# An antibody Fv against a cotton histidine-containing phosphotransfer protein

The surface covered by this antibody Fv is a largely helical face of a histidine-containing phosphotransfer protein from Gossypium (cotton), where exposed hydrophobic side chains lie among charged and polar ones. All structures and outcomes are computed rather than measured, with the effect of each change inferred from a predicted complex.

Target: MVGRTEHFVQLINSYCLDVESILAQLASSFDLPEVDFSKLAALAAEVTERSSRIGAEHVRLACVDLMRACEQMQKQKFLLALDWTKTEFTQTQNKLQVLVQMERRIMRLEAKQKI

Starting design: VH: QVQLQQSDAELVKPGASVKISCKASGYNFTLFDMHWAKQKPEQGLEWIGYINIYNDKPKYNEKFKGKATLTADKSSSTAYMQLNSLTSEDSAVYFCKRGYLGHWGQGTTLTVSS VL: DIQMTQSPASLSVSVGETVTITCRASENIYEGLAWYQQKQGKSPQLLVYAASKLLDGVPSRFSGSGSGTQYSLKINSLQSEDFGSYYCQHLGTSPRTFGGGTRLEIK

Folding the sequences together gives this model.
């Protein structure tokens, strides 16, 4: 069904855009003179939840280290965990884009058959 | 695959300026900061600074403020470092590096000779 | 500025020996330390991050340890491809300085 395939592609694209934005917010918030680890933990938890919903387990697990660094209030550990989370997200994003390309081919083939 | 391709070696005269480029591919360019380092022969590595690609805000090692200017062009996925008022002390290999854990460029050799 | 004191500056050793390289930070860096290997004429390559976490693909004869201000890179049963230069770098407050380096040479 084209509608269900379009919703799947939309969910994947929304996930990728939202996580990119949150990771940028994490980096920007950290560069302030006073680091608000409560805010950073809330942003990391948001990435965790979104990643759980789509089955992005590697990203979810990387965010556990981010939240732990926030609990410990350790800047150096946070920077490394953030870099690791971005790395895992990059790998996941590449895999998800392959799925999006496959689903778009299916939508085009189904649309041709209707005409 | 992640790749950082730096511009070719430069031979310049004292007092000139040079702009070294670092073209990124294989990932979302805005997601990671771009770091720069200097290596003189047999003297080890010095951290110059980084630029936050997302918001275009650089941070510098105080030693390199006024010497280096870090910029980026999102549309071409390219980071730049300009070095001003060159002296023989600026002769070195310069590297770009993605983030803290990421890939290094191949290096750009700068030779400043009278 | 956080000062990174790396020792030794150079070391002449034989294949099969065990080597320890140390970095001392002027203040606590909370395991925010990386170790790099650099072969002659090449870019540095990350070996160890977060003081003790080995990058995938790095041989298990390499290990990192330490906490607070004292950190070490250990190479067990040194191989011929391990000769080159080694650097530590702290990832704390700006500037994120490197250690002075250790040149590891064949005896």

Residues are numbered sequentially along each chain, and binder residues are labelled heavy or light. Initially, the heavy chain reaches target E20, L23, A24 and D31 and a stretch from L79 to F89, while the light chain meets target Q76 and L80. Each step alters the current lead, the best design so far, and is compared with it.

## Heavy CDR1, heavy CDR2 and light CDR3

The first step, heavy Y54F, removes the hydroxyl from a CDR2 tyrosine that rests on target A24. Predicted binding is essentially unchanged, and the starting design remains the lead. The phenylalanine only grazes target S28, which suggests that neither the hydroxyl nor the A24 contact contributes much.

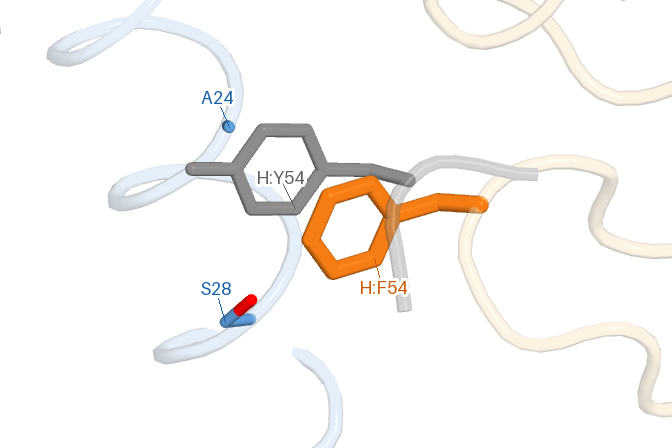
Heavy Y54F near target A24 and S28, with the old side chain in gray, the new one in orange and target residues in blue. Dashes in these pictures mark polar contacts in a single prediction; the text follows the consensus of the predictions, so the two can differ.

Heavy F32K puts lysine in place of a CDR1 ring that lies against target K86. The variant's affinity is estimated to be far lower than the current lead's. No reliable complex emerges, so the reason is uncertain, but losing the ring and setting a positive charge beside K86 are both plausible costs.

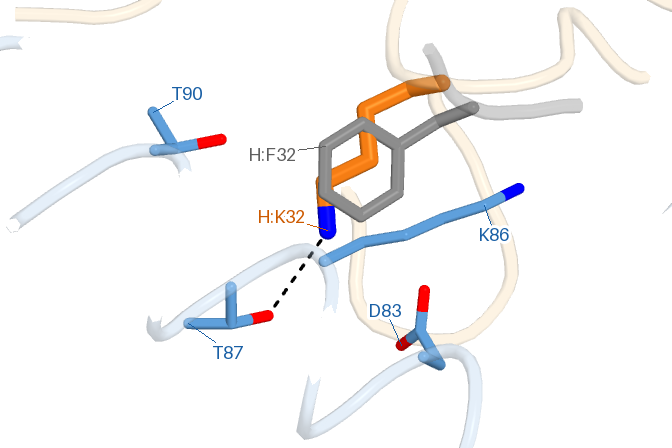
Heavy F32K with target D83, K86, T87 and T90.

Light L91R replaces a CDR3 leucine in contact with target L80. In predicted binding, the advantage goes to the current lead by a wide margin. The variant cannot be placed with confidence, possibly because a long, charged side chain suits a leucine-to-leucine contact poorly.

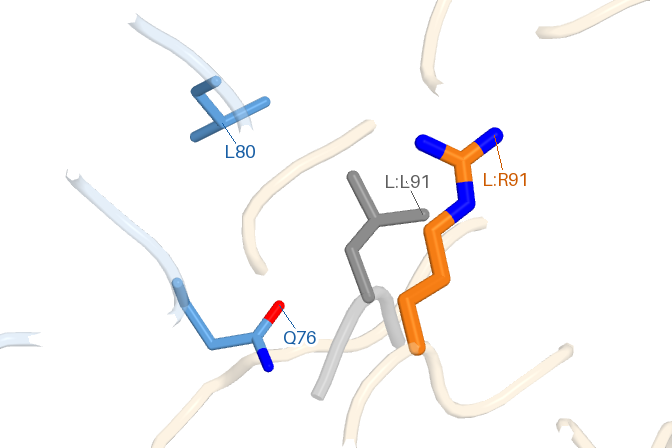
Light L91R with target Q76 and L80.

Heavy F32W enlarges the ring next to target K86. The computed consequence for complex formation is a large loss, again with no dependable binding geometry. As both lysine and tryptophan fare badly, the site appears to need the size and shape of phenylalanine as well as its nonpolar character.

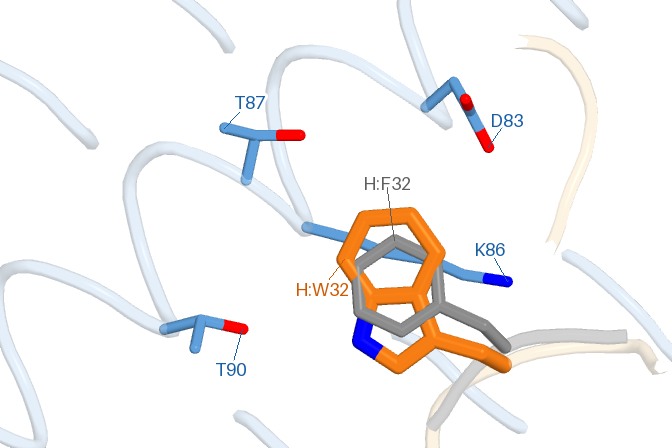
Heavy F32W with target D83, K86, T87 and T90.

Heavy Y54R exchanges the tyrosine on target A24 for arginine. It is predicted to strengthen binding and becomes the current lead. The arginine has no persistent target contact, but contacts appear elsewhere: the heavy G26 backbone hydrogen-bonds to target N94, heavy F32 reaches target D83, and light Y49 meets target W84. Giving up the ring, which phenylalanine retained, may let the Fv settle differently, although the local contacts do not explain the gain.

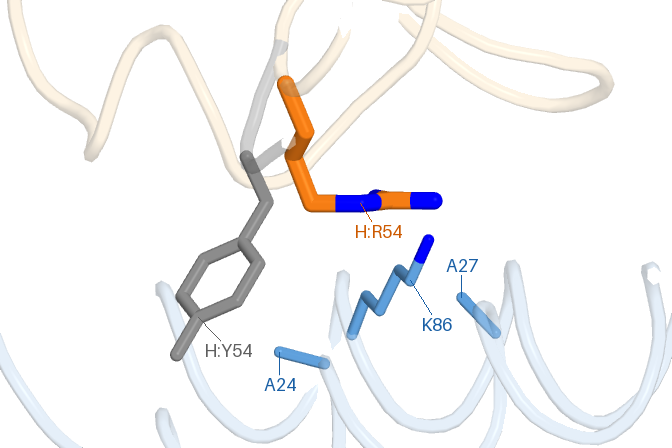
Heavy Y54R with target A24, A27 and K86.

## Heavy CDR3 and the CDR1 loops

Heavy Y100L alters a CDR3 tyrosine that lies against target D83 and hydrogen-bonds to it through the backbone. Estimated affinity rises above the current lead's, and the change is carried forward. Leucine keeps both interactions and adds target L79, which the tyrosine touched at the start but no longer reached after heavy Y54R. A branched aliphatic side chain probably fits this hydrophobic neighbor better.

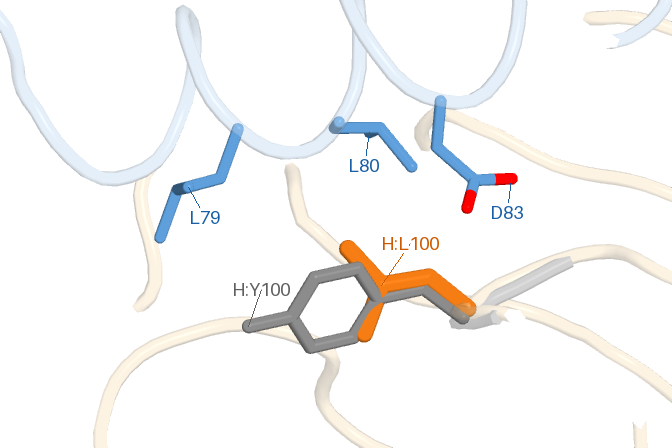
Heavy Y100L with target L79, L80 and D83.

Light I29T makes a polar residue of a CDR1 isoleucine that just brushes target Q76. In modelled binding, the variant ties with the current lead and is not adopted. Threonine makes no lasting contact, and light L91 loses target L80. Position 29 seems to contribute little directly.

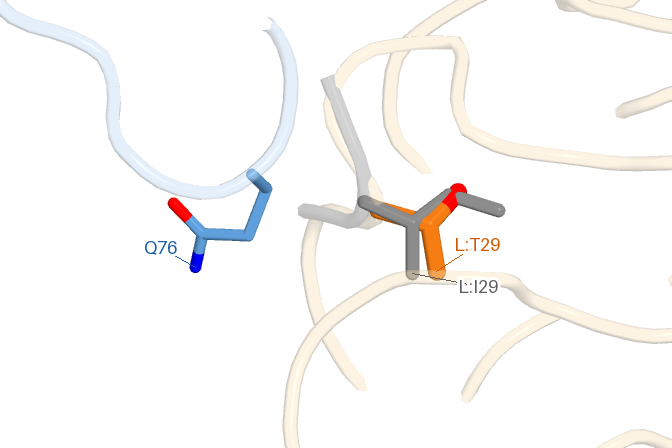
Light I29T with target Q76.

Heavy L31Y replaces a CDR1 leucine that sits against target L23 and K86, with a backbone hydrogen bond to K86. The predicted result is a loss in binding. Tyrosine preserves the backbone bond, hydrogen-bonds to target E20 and leans on E20 and F89, but gives up side-chain packing with L23 and K86. The new polar bond apparently does not make up for the leucine's fit.

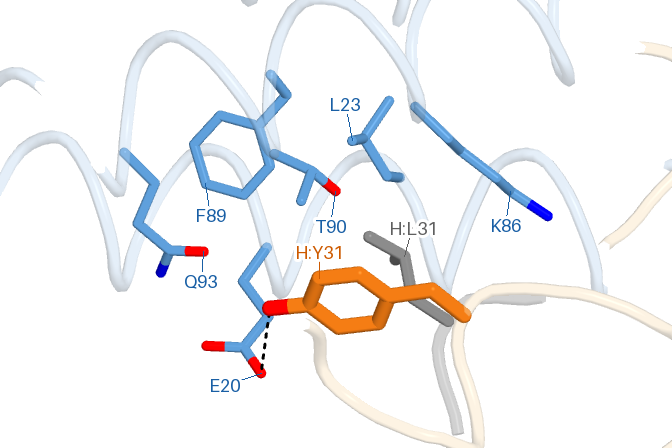
Heavy L31Y with target E20, L23, K86, F89, T90 and Q93.

Heavy L100H introduces histidine where leucine contacts target L79 and D83. It weakens binding in the prediction. Histidine retains those contacts and the backbone bond to D83, but heavy F32 loses target D83 and heavy L101 loses target W84. Like tyrosine, this polar ring appears to suit the site less well than leucine, and here it may unsettle neighboring residues.

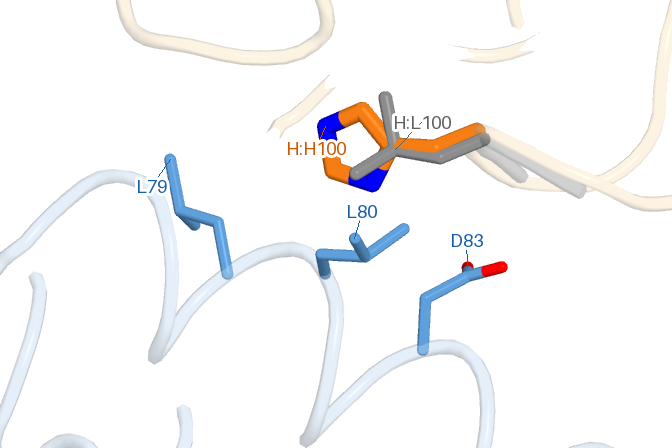
Heavy L100H with target L79, L80 and D83.

Heavy L31W places tryptophan at the leucine that meets target L23 and K86. Affinity is estimated to fall far below the current lead's. Tryptophan touches target E20, L23, K86 and F89 and keeps the backbone bond, yet the hydrogen bond from heavy N28 to target E20 disappears, as does the contact of light L91 with target L80. Together with the tyrosine result, this suggests that bulky rings fit poorly here, even when they touch more of the target.

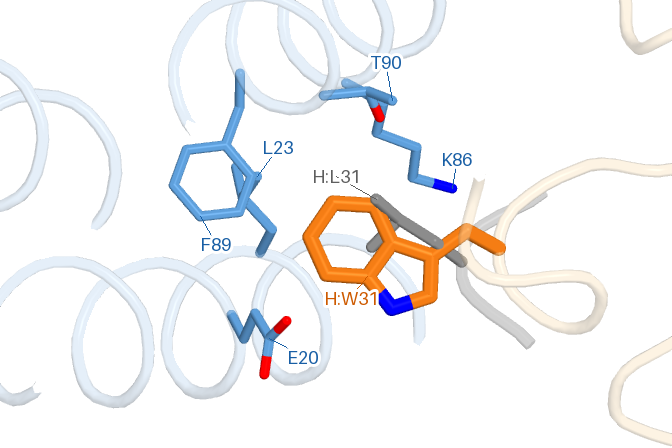
Heavy L31W with target E20, L23, K86, F89 and T90.

## The light-chain loops around target Q76

Light T93R lengthens and charges a CDR3 residue in marginal contact with target Q76. The predicted comparison is a tie, so the current lead stands. Arginine likewise only skims Q76, and heavy F32 loses target D83. The added charge seems to find no partner.

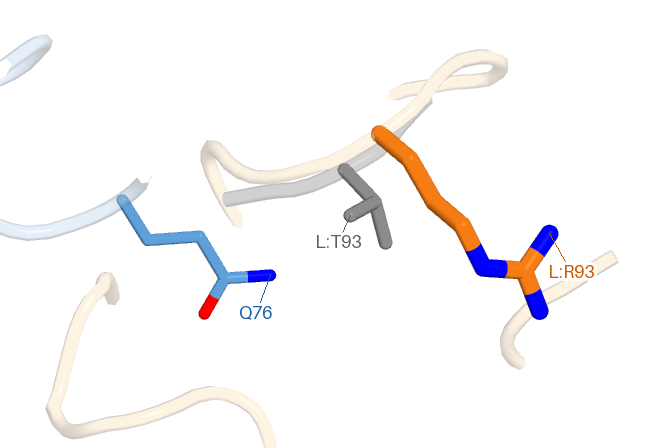
Light T93R with target Q76.

Light G92L adds a side chain to the adjacent glycine, which also scarcely reaches target Q76. It makes no appreciable difference to computed binding and is not kept. Leucine does pack against Q76, but a hydrophobic contact with this polar residue alone is apparently worth little.

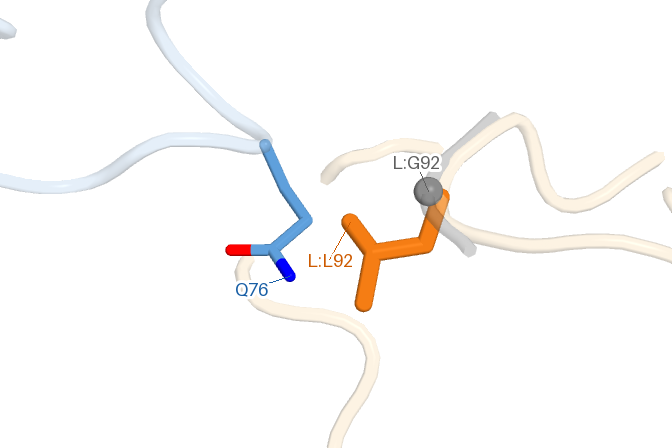
Light G92L with target Q76.

Light Y30F removes the hydroxyl from a CDR1 tyrosine lying on target Q76. Binding is predicted to stay about the same, and the lead is unchanged. The ring remains on Q76, although light L91 loses target L80. The hydroxyl appears dispensable.

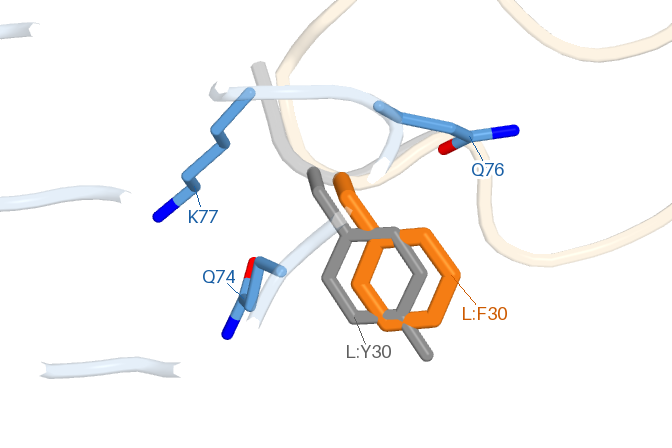
Light Y30F with target Q74, Q76 and K77.

Light G32V replaces a CDR1 glycine that makes only slight contact with target L80. The variant's estimated affinity is higher, and it becomes the current lead. Valine nestles against target Q76, K77 and L80, while heavy L101 stops packing against target D83. The small branched side chain probably fills space that glycine left empty and, unlike the leucine tried at light 92, reaches a hydrophobic partner.

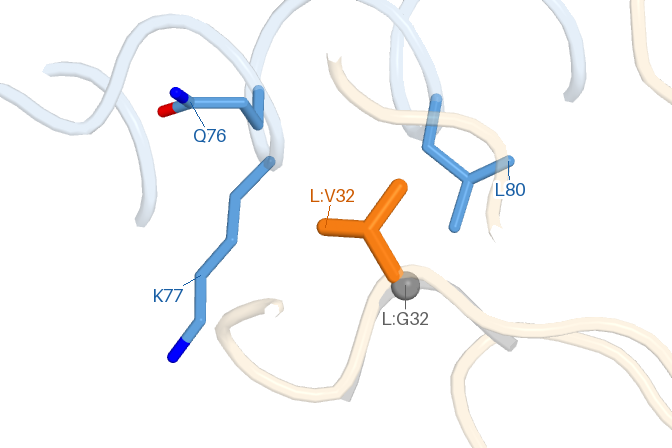
Light G32V with target Q76, K77 and L80.

Light T93N puts an amide on the position at the fringe of target Q76. Neither design has a clear advantage in predicted binding, and the current lead is retained. Asparagine hydrogen-bonds to Q76, while light K53 comes close to the similarly charged target R68. These effects may offset each other, though the tie with arginine also suggests that position 93 simply matters little.

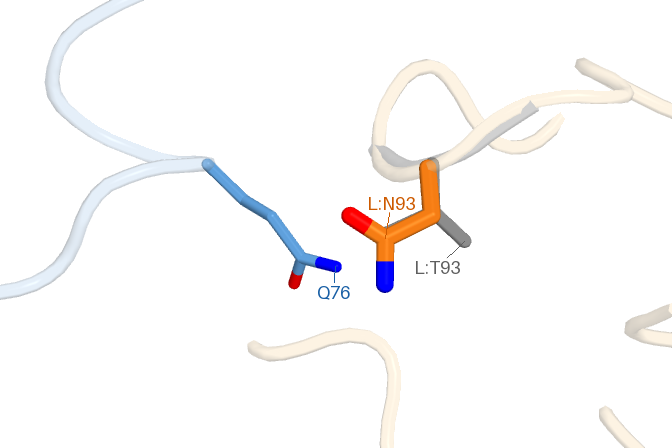
Light T93N with target Q76.

Light Y30D substitutes aspartate for the tyrosine, which now contacts target Q74 and Q76. The modelled effect on binding is negligible, and the change is not carried forward. Aspartate only grazes target K77, the salt bridge from light E31 to K77 is lost, and heavy L100 no longer meets target L80. The contacts do not explain why these losses cost so little, but both replacements point to a tolerant position.

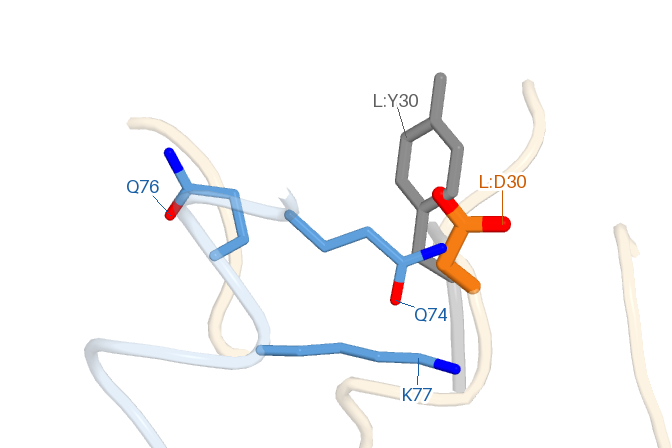
Light Y30D with target Q74, Q76 and K77.

## The assembled interface

The best design combines heavy Y54R, heavy Y100L and light G32V. Its complex is predicted with confidence, and its computed binding is far better than that of the starting design.

Final design: VH: QVQLQQSDAELVKPGASVKISCKASGYNFTLFDMHWAKQKPEQGLEWIGYINIRNDKPKYNEKFKGKATLTADKSSSTAYMQLNSLTSEDSAVYFCKRGLLGHWGQGTTLTVSS VL: DIQMTQSPASLSVSVGETVTITCRASENIYEVLAWYQQKQGKSPQLLVYAASKLLDGVPSRFSGSGSGTQYSLKINSLQSEDFGSYYCQHLGTSPRTFGGGTRLEIK

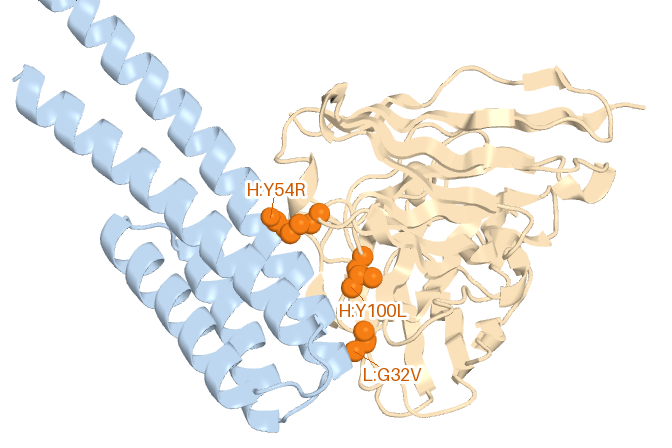
The final complex, with the target in pale blue, the binder in pale orange and side chains that differ from the start as orange spheres.

## What the target wants from a binder

The predictions favor compact hydrophobic side chains around target L79 and L80: leucine at heavy 100, valine at light 32 and leucine at light 91. Beside target L23 and K86, they favor leucine at heavy 31 and phenylalanine at heavy 32. At heavy 54, arginine is preferred to tyrosine or phenylalanine, apparently for indirect reasons.

Backbone hydrogen bonds tie heavy L100 and L101 to target D83, heavy L31 to K86, and heavy G26 to N94. Heavy L101 and light Y49 and L55 cover target W84. Heavy N28 hydrogen-bonds to target E20, and light E31 and K53 form salt bridges with target K77 and D65, respectively. These contacts are modelled but were not tested individually.

The predictions argue against bulky rings at heavy 31, tryptophan or lysine at heavy 32, polar rings at heavy 100 and arginine at light 91. Light 29, 30, 92 and 93, near target Q76, tolerate the changes tried but gain nothing clear from them. Overall, a close fit against the target's hydrophobic residues appears to matter more than added bulk or extra peripheral hydrogen bonds.